The target was a DUF5655 domain-containing protein from Xanthomonadales, and the sequence used may be a single domain of it.

Target sequence: MRNRPTTLVDLYKALESIANSLGPIEFVSRQRYILLRSRRVFADVVVMSDALRLAIHLDRIVTHPLIIKTVAEGRQVTVVTKLRTREDLKAVQLLLREAYELSIA

The site combined strand residues (among them Leu35, Arg37, Asp44, Val46, Ala55, His57, Glu73, Gln76 and Thr78) with two loop stretches, Arg30 to Tyr33 and Arg39 to Val41. It therefore offered several arginines, two acids and some greasy surface. The binder was a nanobody, numbered here sequentially along the chain.

Starting binder: EVKLVESGGGLVQPGGSLRLSCAASGSISRLYIMGWYRQTPGKQRDLVADILLVVFTNYGDSVKGRFTISRDNTKNTVYLQMNSLKPEDTAVYYCYGETSSGNDYWGQGTQVTVSS

Predicted complex (target, then binder):
Amino acid sequence: MRNRPTTLVDLYKALESIANSLGPIEFVSRQRYILLRSRRVFADVVVMSDALRLAIHLDRIVTHPLIIKTVAEGRQVTVVTKLRTREDLKAVQLLLREAYELSIA
Amino acid sequence: EVKLVESGGGLVQPGGSLRLSCAASGSISRLYIMGWYRQTPGKQRDLVADILLVVFTNYGDSVKGRFTISRDNTKNTVYLQMNSLKPEDTAVYYCYGETSSGNDYWGQGTQVTVSS
Repeated sequence: MRNRPTTLVDLYKALESIANSLGPIEFVSRQRYILLRSRRVFADVVVMSDALRLAIHLDRIVTHPLIIKTVAEGRQVTVVTKLRTREDLKAVQLLLREAYELSIA
Repeated sequence: EVKLVESGGGLVQPGGSLRLSCAASGSISRLYIMGWYRQTPGKQRDLVADILLVVFTNYGDSVKGRFTISRDNTKNTVYLQMNSLKPEDTAVYYCYGETSSGNDYWGQGTQVTVSS
């Protein structure tokens, strides 16, 4: 049987801890998603059955192995990632900080 | 000031289809969330479907597989394609919008009636 050292709940809590370290943030819970909002939404989270889907709002095109979708509209470029491990979360941590900094500028 | 204007409601037989539209106008930032709620007399408004700016869709359990939400961000418009309609889908359908900063707006509602 596969050992599961990290649950999606633990992964979400790690994401929440990282987000809180960026600065003042509101976590807006809805039925199927959570918005991360400063002056405006800079990221949103969906807890899927096997991963966290993290959408990050940037103003530039980014290439990264964890990105499953990029949506460019006007000056906003949103990257969508799927995170399964703490290592995945660490790999996108700087992008999340970048999005936060853009949202408070 | 934001104004949401619904259209497309009406009377339809069971098994039929309707398409609702809702256009946002006024002095607005782009709406981060757009969606549809419905209400029957004496009950709370229930989420039917919503769609995030980055095309994540969410559906109420009773409509999943039958209804499809979509949005056209260039027109600030959200659509609800309702297929395989049942009498229990009879309700007033309200358009909903929320800005990235958290301000929300509601339409006046449009009646959908499914009856033989």

All structures and outcomes below were computed by a model; none was measured in an experiment.

In the starting model, binder Tyr32 (CDR1) packed against target Leu35, Val41 and His57 and hydrogen-bonded to Asp44 and His57. In CDR2, Asp50 hydrogen-bonded to target Tyr33, Leu52 and Phe56 packed on that same tyrosine, and Asn58 met Arg32. Binder Arg30 paired with target Glu73, and in CDR3 Glu98 paired with target Arg30 and Arg37.

For the Leu53 to Met, Val55 to Ile, Asn58 to Gln mutant, all in CDR2, the interface with the target was predicted to bind no differently. Positions 53 and 55 only brushed the target before and after. Asn58 had hydrogen-bonded to target Arg32; Gln58 bonded to that residue's backbone and also packed on Tyr33. Both side chains are polar amides, which may be why little changed. The parent sequence stayed as it was.

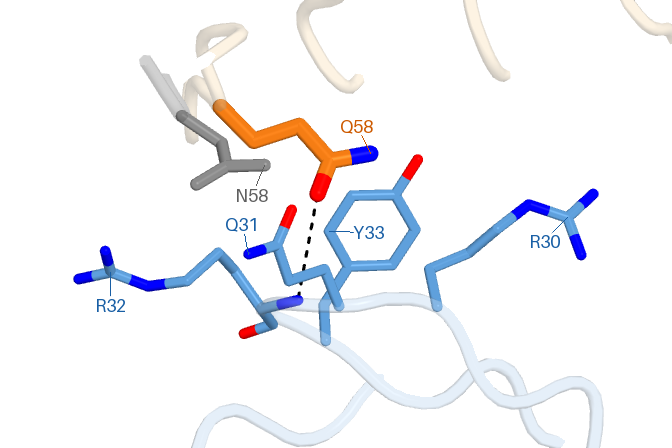
Asn58 to Gln, with target Arg30, Gln31, Arg32 and Tyr33; the old side chain is gray, the new one orange and the target blue. Only one of the repeated predictions is pictured each time, with dashes for its possible hydrogen bonds; the text goes by what most predictions agree on, which may be fewer bonds.

The Tyr32 to Asn, Ser100 to Gln form of the binder was predicted to grip the target far less tightly than the parent sequence. Tyr32 had supplied both packing and hydrogen bonds, while Ser100 in CDR3 had hydrogen-bonded to the backbone of target Val41. The model found no dependable placement for the mutant, so its new contacts could not be read. Losing the aromatic ring at 32 probably hurt, though the two mutations were not separated. Neither was kept.

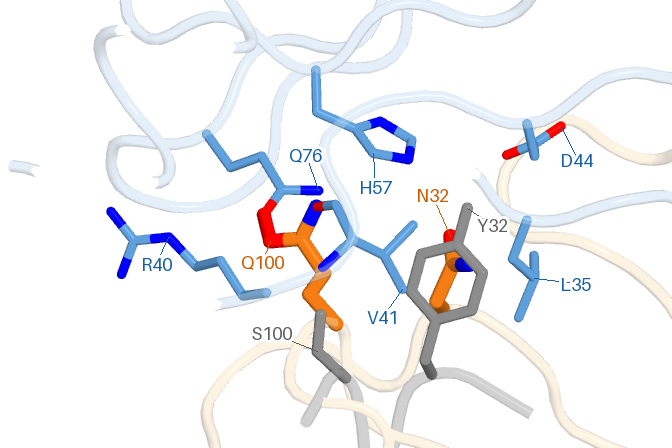
Ser100 to Gln and Tyr32 to Asn, with target Leu35, Arg40, Val41, Asp44, His57 and Gln76.

Swapping in Val54 to Arg and Phe56 to Val, both in CDR2, was predicted to leave the binder a weaker binder of the target. Val54 had packed on target Val71 and Thr78; Arg54 formed a salt bridge with Glu73 instead. Phe56 had packed on Tyr33 and Val46, whereas Val56 only grazed Arg53. The new charge pair perhaps did not repay the lost hydrophobic packing. The parent sequence was retained.

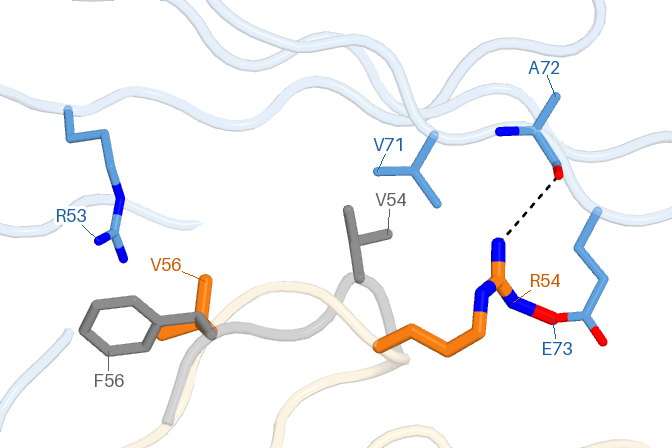
Val54 to Arg and Phe56 to Val, with the old binder laid onto the new pose and target Arg53, Val71, Ala72 and Glu73 drawn.

In silico, Val54 to Thr with Ser100 to Asp was expected to lower affinity for the target. Thr54 still packed on target Thr78 but lost Val71, and its backbone hydrogen-bonded to Arg53. Asp100 packed on Arg40 and kept the backbone-to-backbone bond with Val41, without the bond Ser100's side chain had made there. Threonine is more polar than valine, a plausible but unproven part of the loss. Both mutations were dropped.

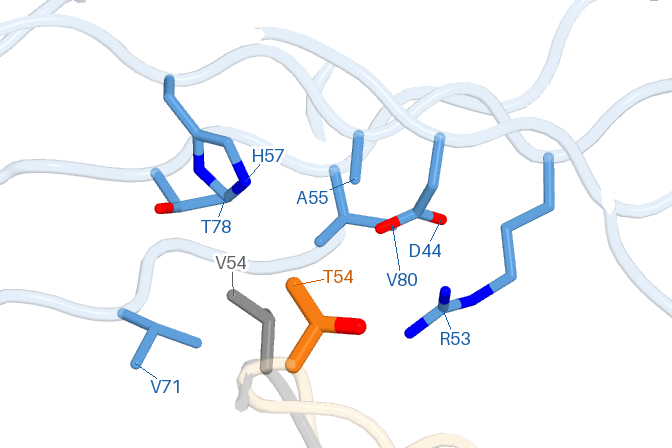
Val54 to Thr, with target Asp44, Arg53, Ala55, His57, Val71, Thr78 and Val80.

For the Tyr32 to Phe, Asp50 to Glu, Leu52 to Gly mutant, the interface with the target was predicted to bind worse. Phe32 kept all of the packing on Leu35, Val41 and His57 but none of the hydrogen bonds to Asp44 and His57, as expected once the hydroxyl was gone. Glu50 still hydrogen-bonded to and packed on target Tyr33. Gly52, having no side chain, lost Leu52's hold on that tyrosine. The parent sequence went on unchanged.

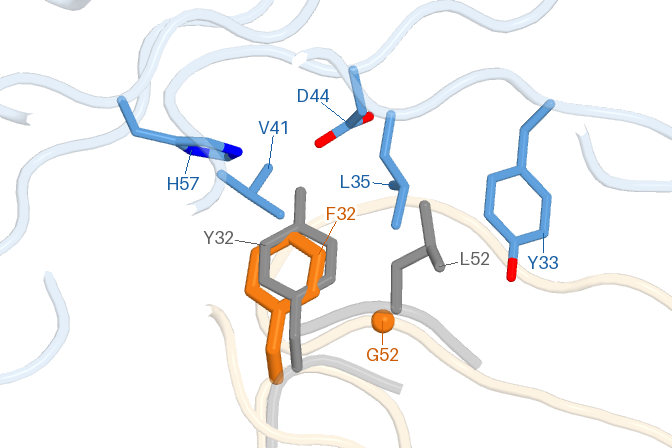
Tyr32 to Phe and Leu52 to Gly, with target Tyr33, Leu35, Val41, Asp44 and His57.

The Phe56 to Tyr, Tyr96 to Trp, Gly102 to Asp form of the binder was predicted to grip the target far less tightly. Phe56 had packed on target Tyr33 and Val46; in CDR3, Tyr96 had made no steady contact and Gly102 had only skimmed Arg37. The mutant's placement was too uncertain to interpret, and the old contacts do not show which mutation did the damage. None was carried forward.

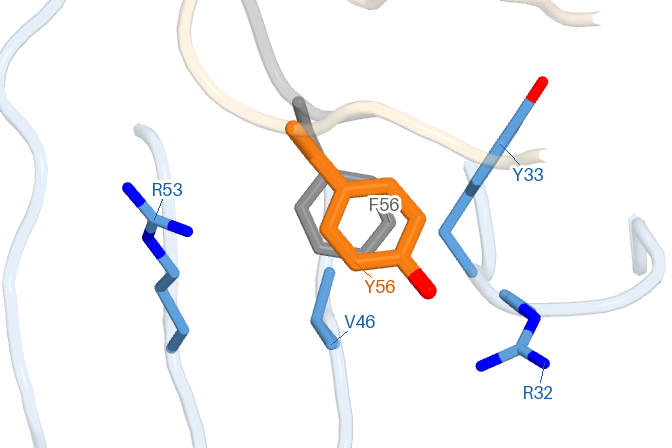
Phe56 to Tyr, with target Arg32, Tyr33, Val46 and Arg53.

Swapping in Leu52 to Val, Asn58 to Arg and Tyr96 to Leu was predicted to leave the binder a far weaker binder of the target. Leu52 had packed on target Tyr33, and Asn58 had hydrogen-bonded to Arg32. Again the model could not settle on a placement. Arg58 would have brought a positive charge towards the positive Arg32, a likely source of repulsion. The parent sequence remained in use.

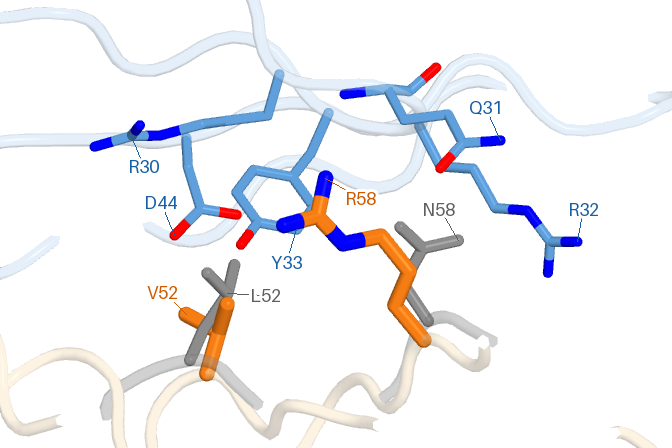
Asn58 to Arg and Leu52 to Val, with target Arg30, Gln31, Arg32, Tyr33 and Asp44.

In silico, Asp50 to Tyr, Leu52 to Arg and Ser100 to Phe were together expected to lower affinity for the target by a large margin. The first two replaced a hydrogen bond and hydrophobic packing on target Tyr33; the third replaced the small serine beside Val41. With no reliable model of the complex, the fate of each contact was unknown, and the three effects could not be told apart. All were set aside.

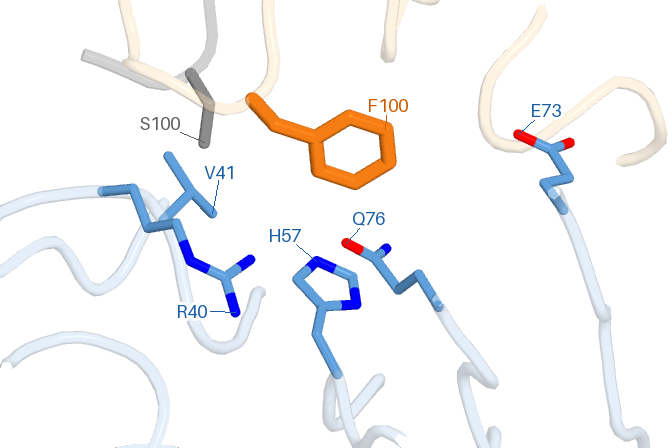
Ser100 to Phe, with target Arg40, Val41, His57, Glu73 and Gln76.

For the Tyr32 to Trp, Asp50 to Thr, Phe56 to Leu mutant, the interface with the target was predicted to bind far worse. Three established contact points changed at once: Tyr32 among Leu35, Val41, Asp44 and His57, Asp50 at Tyr33, and Phe56 at Tyr33 and Val46. Tryptophan is aromatic but larger than tyrosine and may have fitted poorly, though the prediction was too unsure to show it. The parent sequence was left alone.

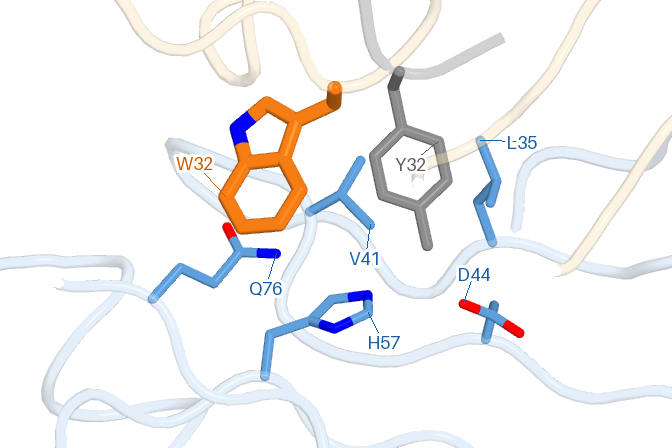
Tyr32 to Trp, with target Leu35, Val41, Asp44, His57 and Gln76.

The Val54 to Arg, Val55 to Gly, Ser100 to Trp form of the binder was predicted to grip the target more tightly. Arg54 formed a salt bridge with target Asp44, rather than the Glu73 it had met earlier, and packed on Ala55. Gly55 gave up only a glancing contact. Trp100 packed across Arg40, Val41, His57 and Gln76 and kept the backbone bond to Val41. Its broad aromatic surface probably helped, but credit belongs to the set. All three mutations entered the parent sequence.

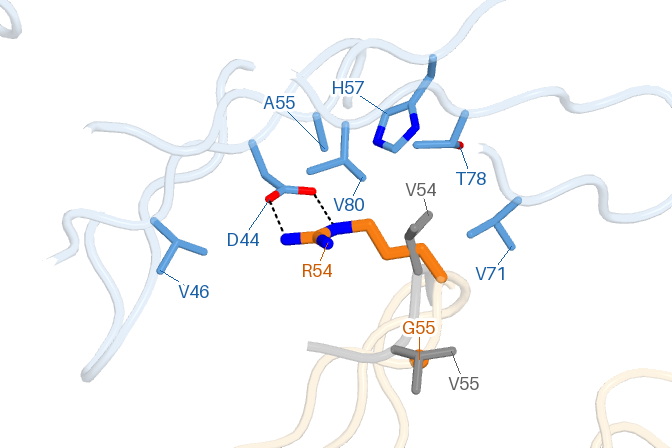
Val54 to Arg and Val55 to Gly, with target Asp44, Val46, Ala55, His57, Val71, Thr78 and Val80.

Swapping in Thr57 to Gln (CDR2) and Asn103 to Lys (CDR3) was predicted to leave the binder a stronger binder of the target. Neither position touched the target steadily before or after. The one new contact was binder Leu47 packing on target Gln31, which does not by itself explain the gain. Both mutations were carried forward.

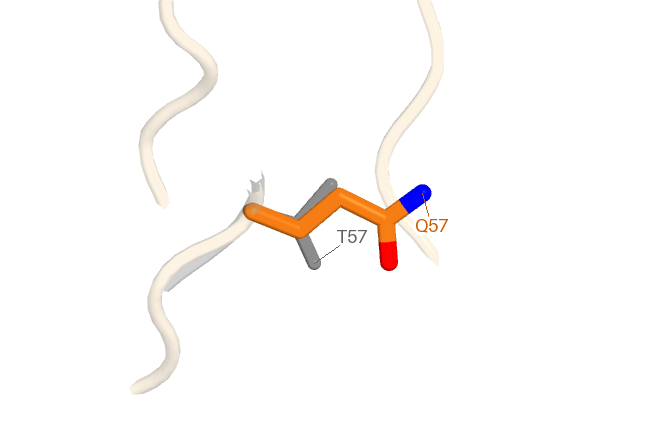
Thr57 to Gln, with no target residue close enough to be drawn.

In silico, Leu52 to Phe, Asn58 to Val and Ser101 to Thr were together expected to lower affinity for the target greatly. Phe52 packed on target Tyr33 and added Asp44, Val58 packed on Arg32 and Tyr33, and Thr101 brushed the same arginines as Ser101. Elsewhere, Arg54 lost Ala55 and Phe56 lost Tyr33. The bulkier Phe52 may have crowded its neighbors. The parent sequence kept its earlier residues.

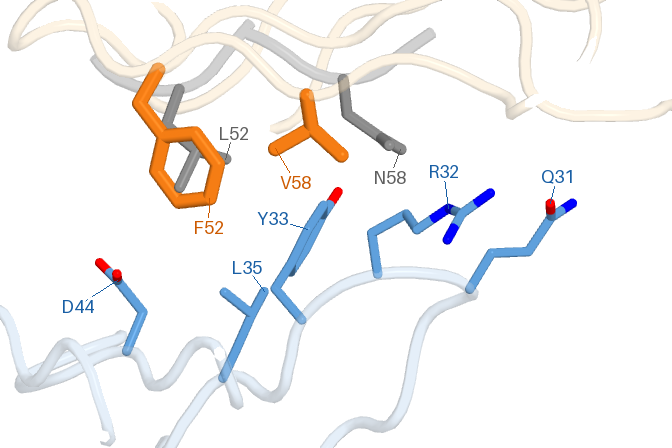
Leu52 to Phe and Asn58 to Val, with target Gln31, Arg32, Tyr33, Leu35 and Asp44.

For the Glu98 to Asp, Ser101 to Asp mutant, both in CDR3, the interface with the target was predicted to bind far worse. Glu98 had bridged target Arg30 and Arg37; Asp98 held only Arg30. Its shorter side chain may explain the lost partner. Asp101 stayed in loose contact with Arg37, Arg39 and Arg40, forming no salt bridge despite its charge. Neither mutation was adopted.

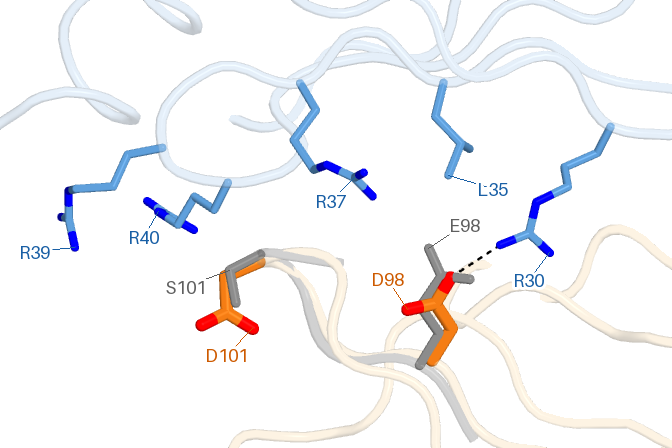
Glu98 to Asp and Ser101 to Asp, with target Arg30, Leu35, Arg37, Arg39 and Arg40.

The Leu53 to Phe, Asn58 to Tyr, Tyr59 to Trp form of the binder, changed only in CDR2, was predicted to grip the target far less tightly. Phe53 gained packing on target His57 and Gln76, and Tyr58 still packed on Arg32, but Trp59 lost Tyr59's light touch on Gln31. Arg54 also switched its salt bridge from Asp44 to Glu73 and left Ala55. Three larger aromatics may have disturbed the loop. The parent sequence continued.

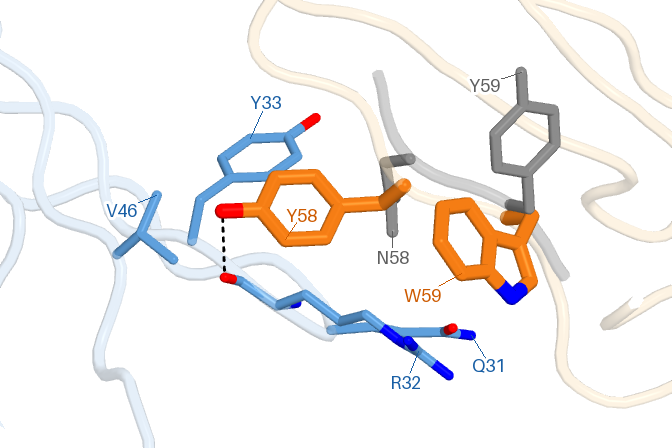
Asn58 to Tyr and Tyr59 to Trp, with target Gln31, Arg32, Tyr33 and Val46.

Swapping in Phe56 to Val and Tyr59 to Asn was predicted to leave an equally good binder of the target. Val56 kept Val46 but lost Tyr33, and Asn59 still only skimmed Gln31. Leu52 gained packing on Leu35, and Asn58 hydrogen-bonded to the backbone of Arg32, while binder Ile33 lost target Tyr33. These gains and losses may have roughly balanced. The pair was not carried forward.

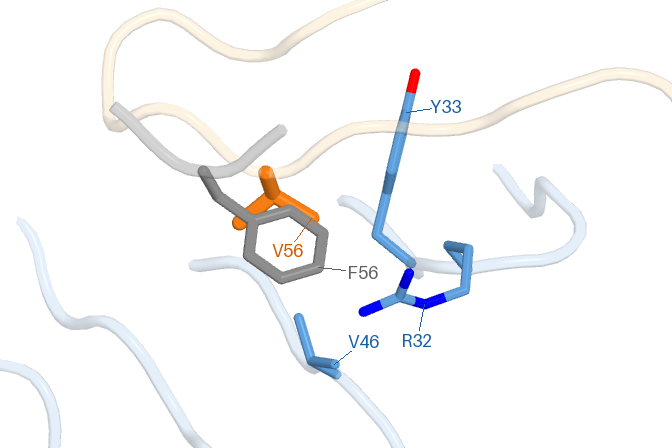
Phe56 to Val, with target Arg32, Tyr33 and Val46.

In silico, Ile33 to Phe (CDR1) with Asp50 to Glu was expected to lower affinity for the target. Phe33 moved its packing from target Tyr33 to Arg30. Glu50 kept Tyr33 and added a salt bridge with Arg30, but Glu98 lost its own bridge to that arginine. The two acids perhaps competed for one positive charge. The parent sequence was kept.

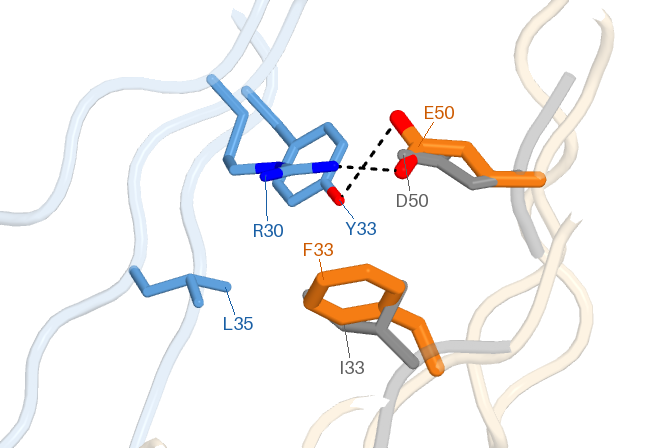
Asp50 to Glu and Ile33 to Phe, with target Arg30, Tyr33 and Leu35.

For the Phe56 to Gly, Trp100 to Ser mutant, the interface with the target was predicted to bind far worse. Gly56 merely grazed Val46 and Arg53. Ser100 recovered its hydrogen bonds with the backbone of Val41 but lost Trp100's packing on Arg40, Val41, His57 and Gln76, and Arg54 lost its salt bridge with Asp44. Removing two large hydrophobic side chains at once is a likely cause. Trp100 and Phe56 stayed.

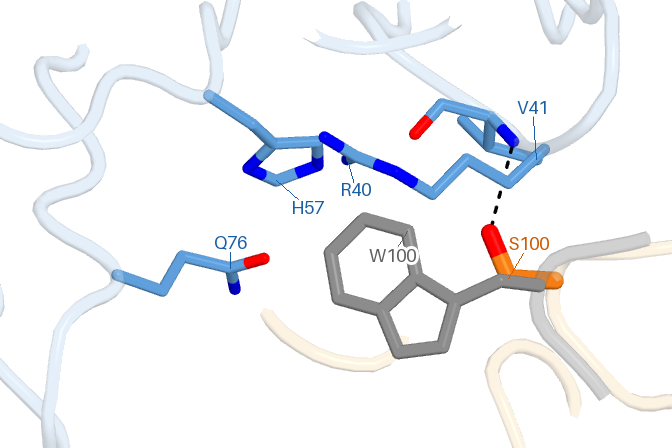
Trp100 to Ser, with target Arg40, Val41, His57 and Gln76.

The Phe56 to Val, Tyr59 to Asn, Asp104 to Gln form of the binder was predicted to grip the target more tightly. Val56 packed on target Tyr33 and Val46, as Phe56 had, and Leu52 added Leu35 and Asp44 to its packing. Glu98 lost Arg30. The first two mutations alone had made no difference, so Asp104 to Gln in CDR3 appeared to tip the balance, yet residue 104 never touched the target steadily and the contacts do not say how. All three joined the parent sequence.

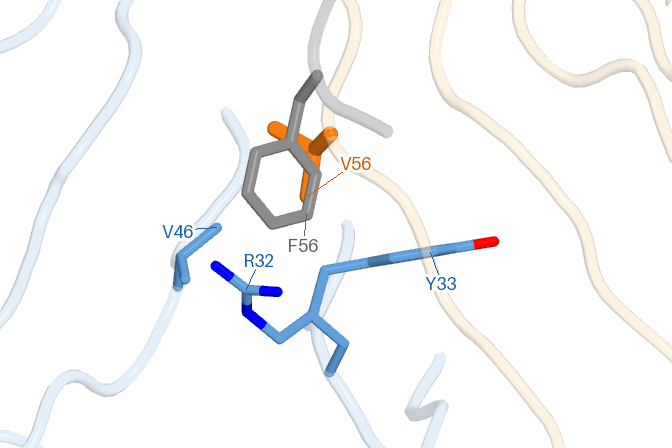
Phe56 to Val, with target Arg32, Tyr33 and Val46.

Swapping in Arg30 to Thr, Ile33 to Ser and Leu52 to Val was predicted to leave the binder a far weaker binder of the target. Thr30 lost the salt bridge with target Glu73, as an uncharged residue must. Val52 kept Tyr33 but lost Leu35 and Asp44, and Ser33 retained only a faint touch on Tyr33. The whole binder also shifted, so the losses cannot be apportioned. The parent sequence was not altered.

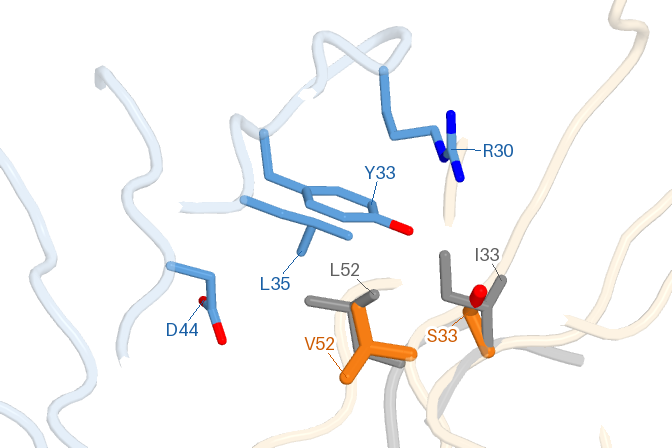
Leu52 to Val and Ile33 to Ser, with target Arg30, Tyr33, Leu35 and Asp44.

The best design was therefore the parent sequence as it then stood, carrying Val54 to Arg, Val55 to Gly, Phe56 to Val, Thr57 to Gln, Tyr59 to Asn, Ser100 to Trp, Asn103 to Lys and Asp104 to Gln. It was predicted to bind far better than the starting binder.

Final binder: EVKLVESGGGLVQPGGSLRLSCAASGSISRLYIMGWYRQTPGKQRDLVADILLRGVQNNGDSVKGRFTISRDNTKNTVYLQMNSLKPEDTAVYYCYGETWSGKQYWGQGTQVTVSS

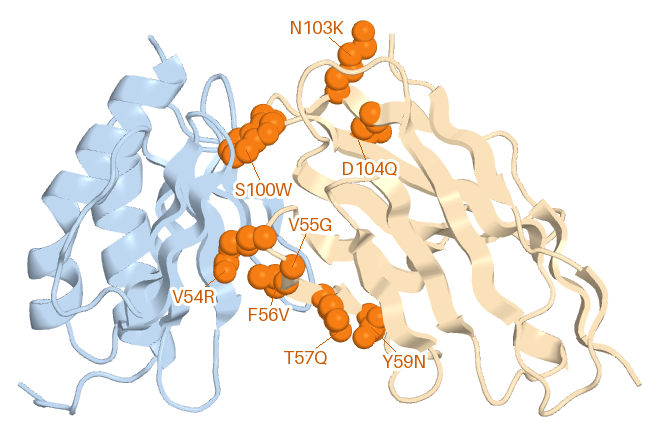
The whole final complex, with the target pale blue, the binder pale orange and the side chains that differ from the start shown as orange spheres.

Taken together, the predictions favored a binder that met this target with aromatic, hydrophobic and charged side chains, each in its place. Position 32 favored tyrosine, which both packed and hydrogen-bonded; Asn, Phe and Trp all appeared in weaker mutants. Position 100 favored tryptophan over Arg40, Val41, His57 and Gln76, though its benefit was never isolated. Position 52 favored leucine, since every mutant that replaced it was weaker.

Charge needed the right partner. Arg30 suited Glu73, Glu98 suited Arg37, and Arg54 accompanied a gain when it met Asp44 but not when it met Glu73 in an earlier setting. Asp50 served Tyr33 well, and no replacement helped. Position 58 favored a polar amide near Arg32: Gln was tolerated, while Arg, Val and Tyr came only in much weaker mutants. Position 56 accepted valine in place of phenylalanine in the later parent sequences.

The predictions advised against stripping side chains from 52 or 100, placing positive charge near Arg32, or shortening Glu98. Most of these warnings came from combined mutations and remain tentative. Changes away from the contacts, at 57, 103 and 104, accompanied gains that the modelled interface could not explain.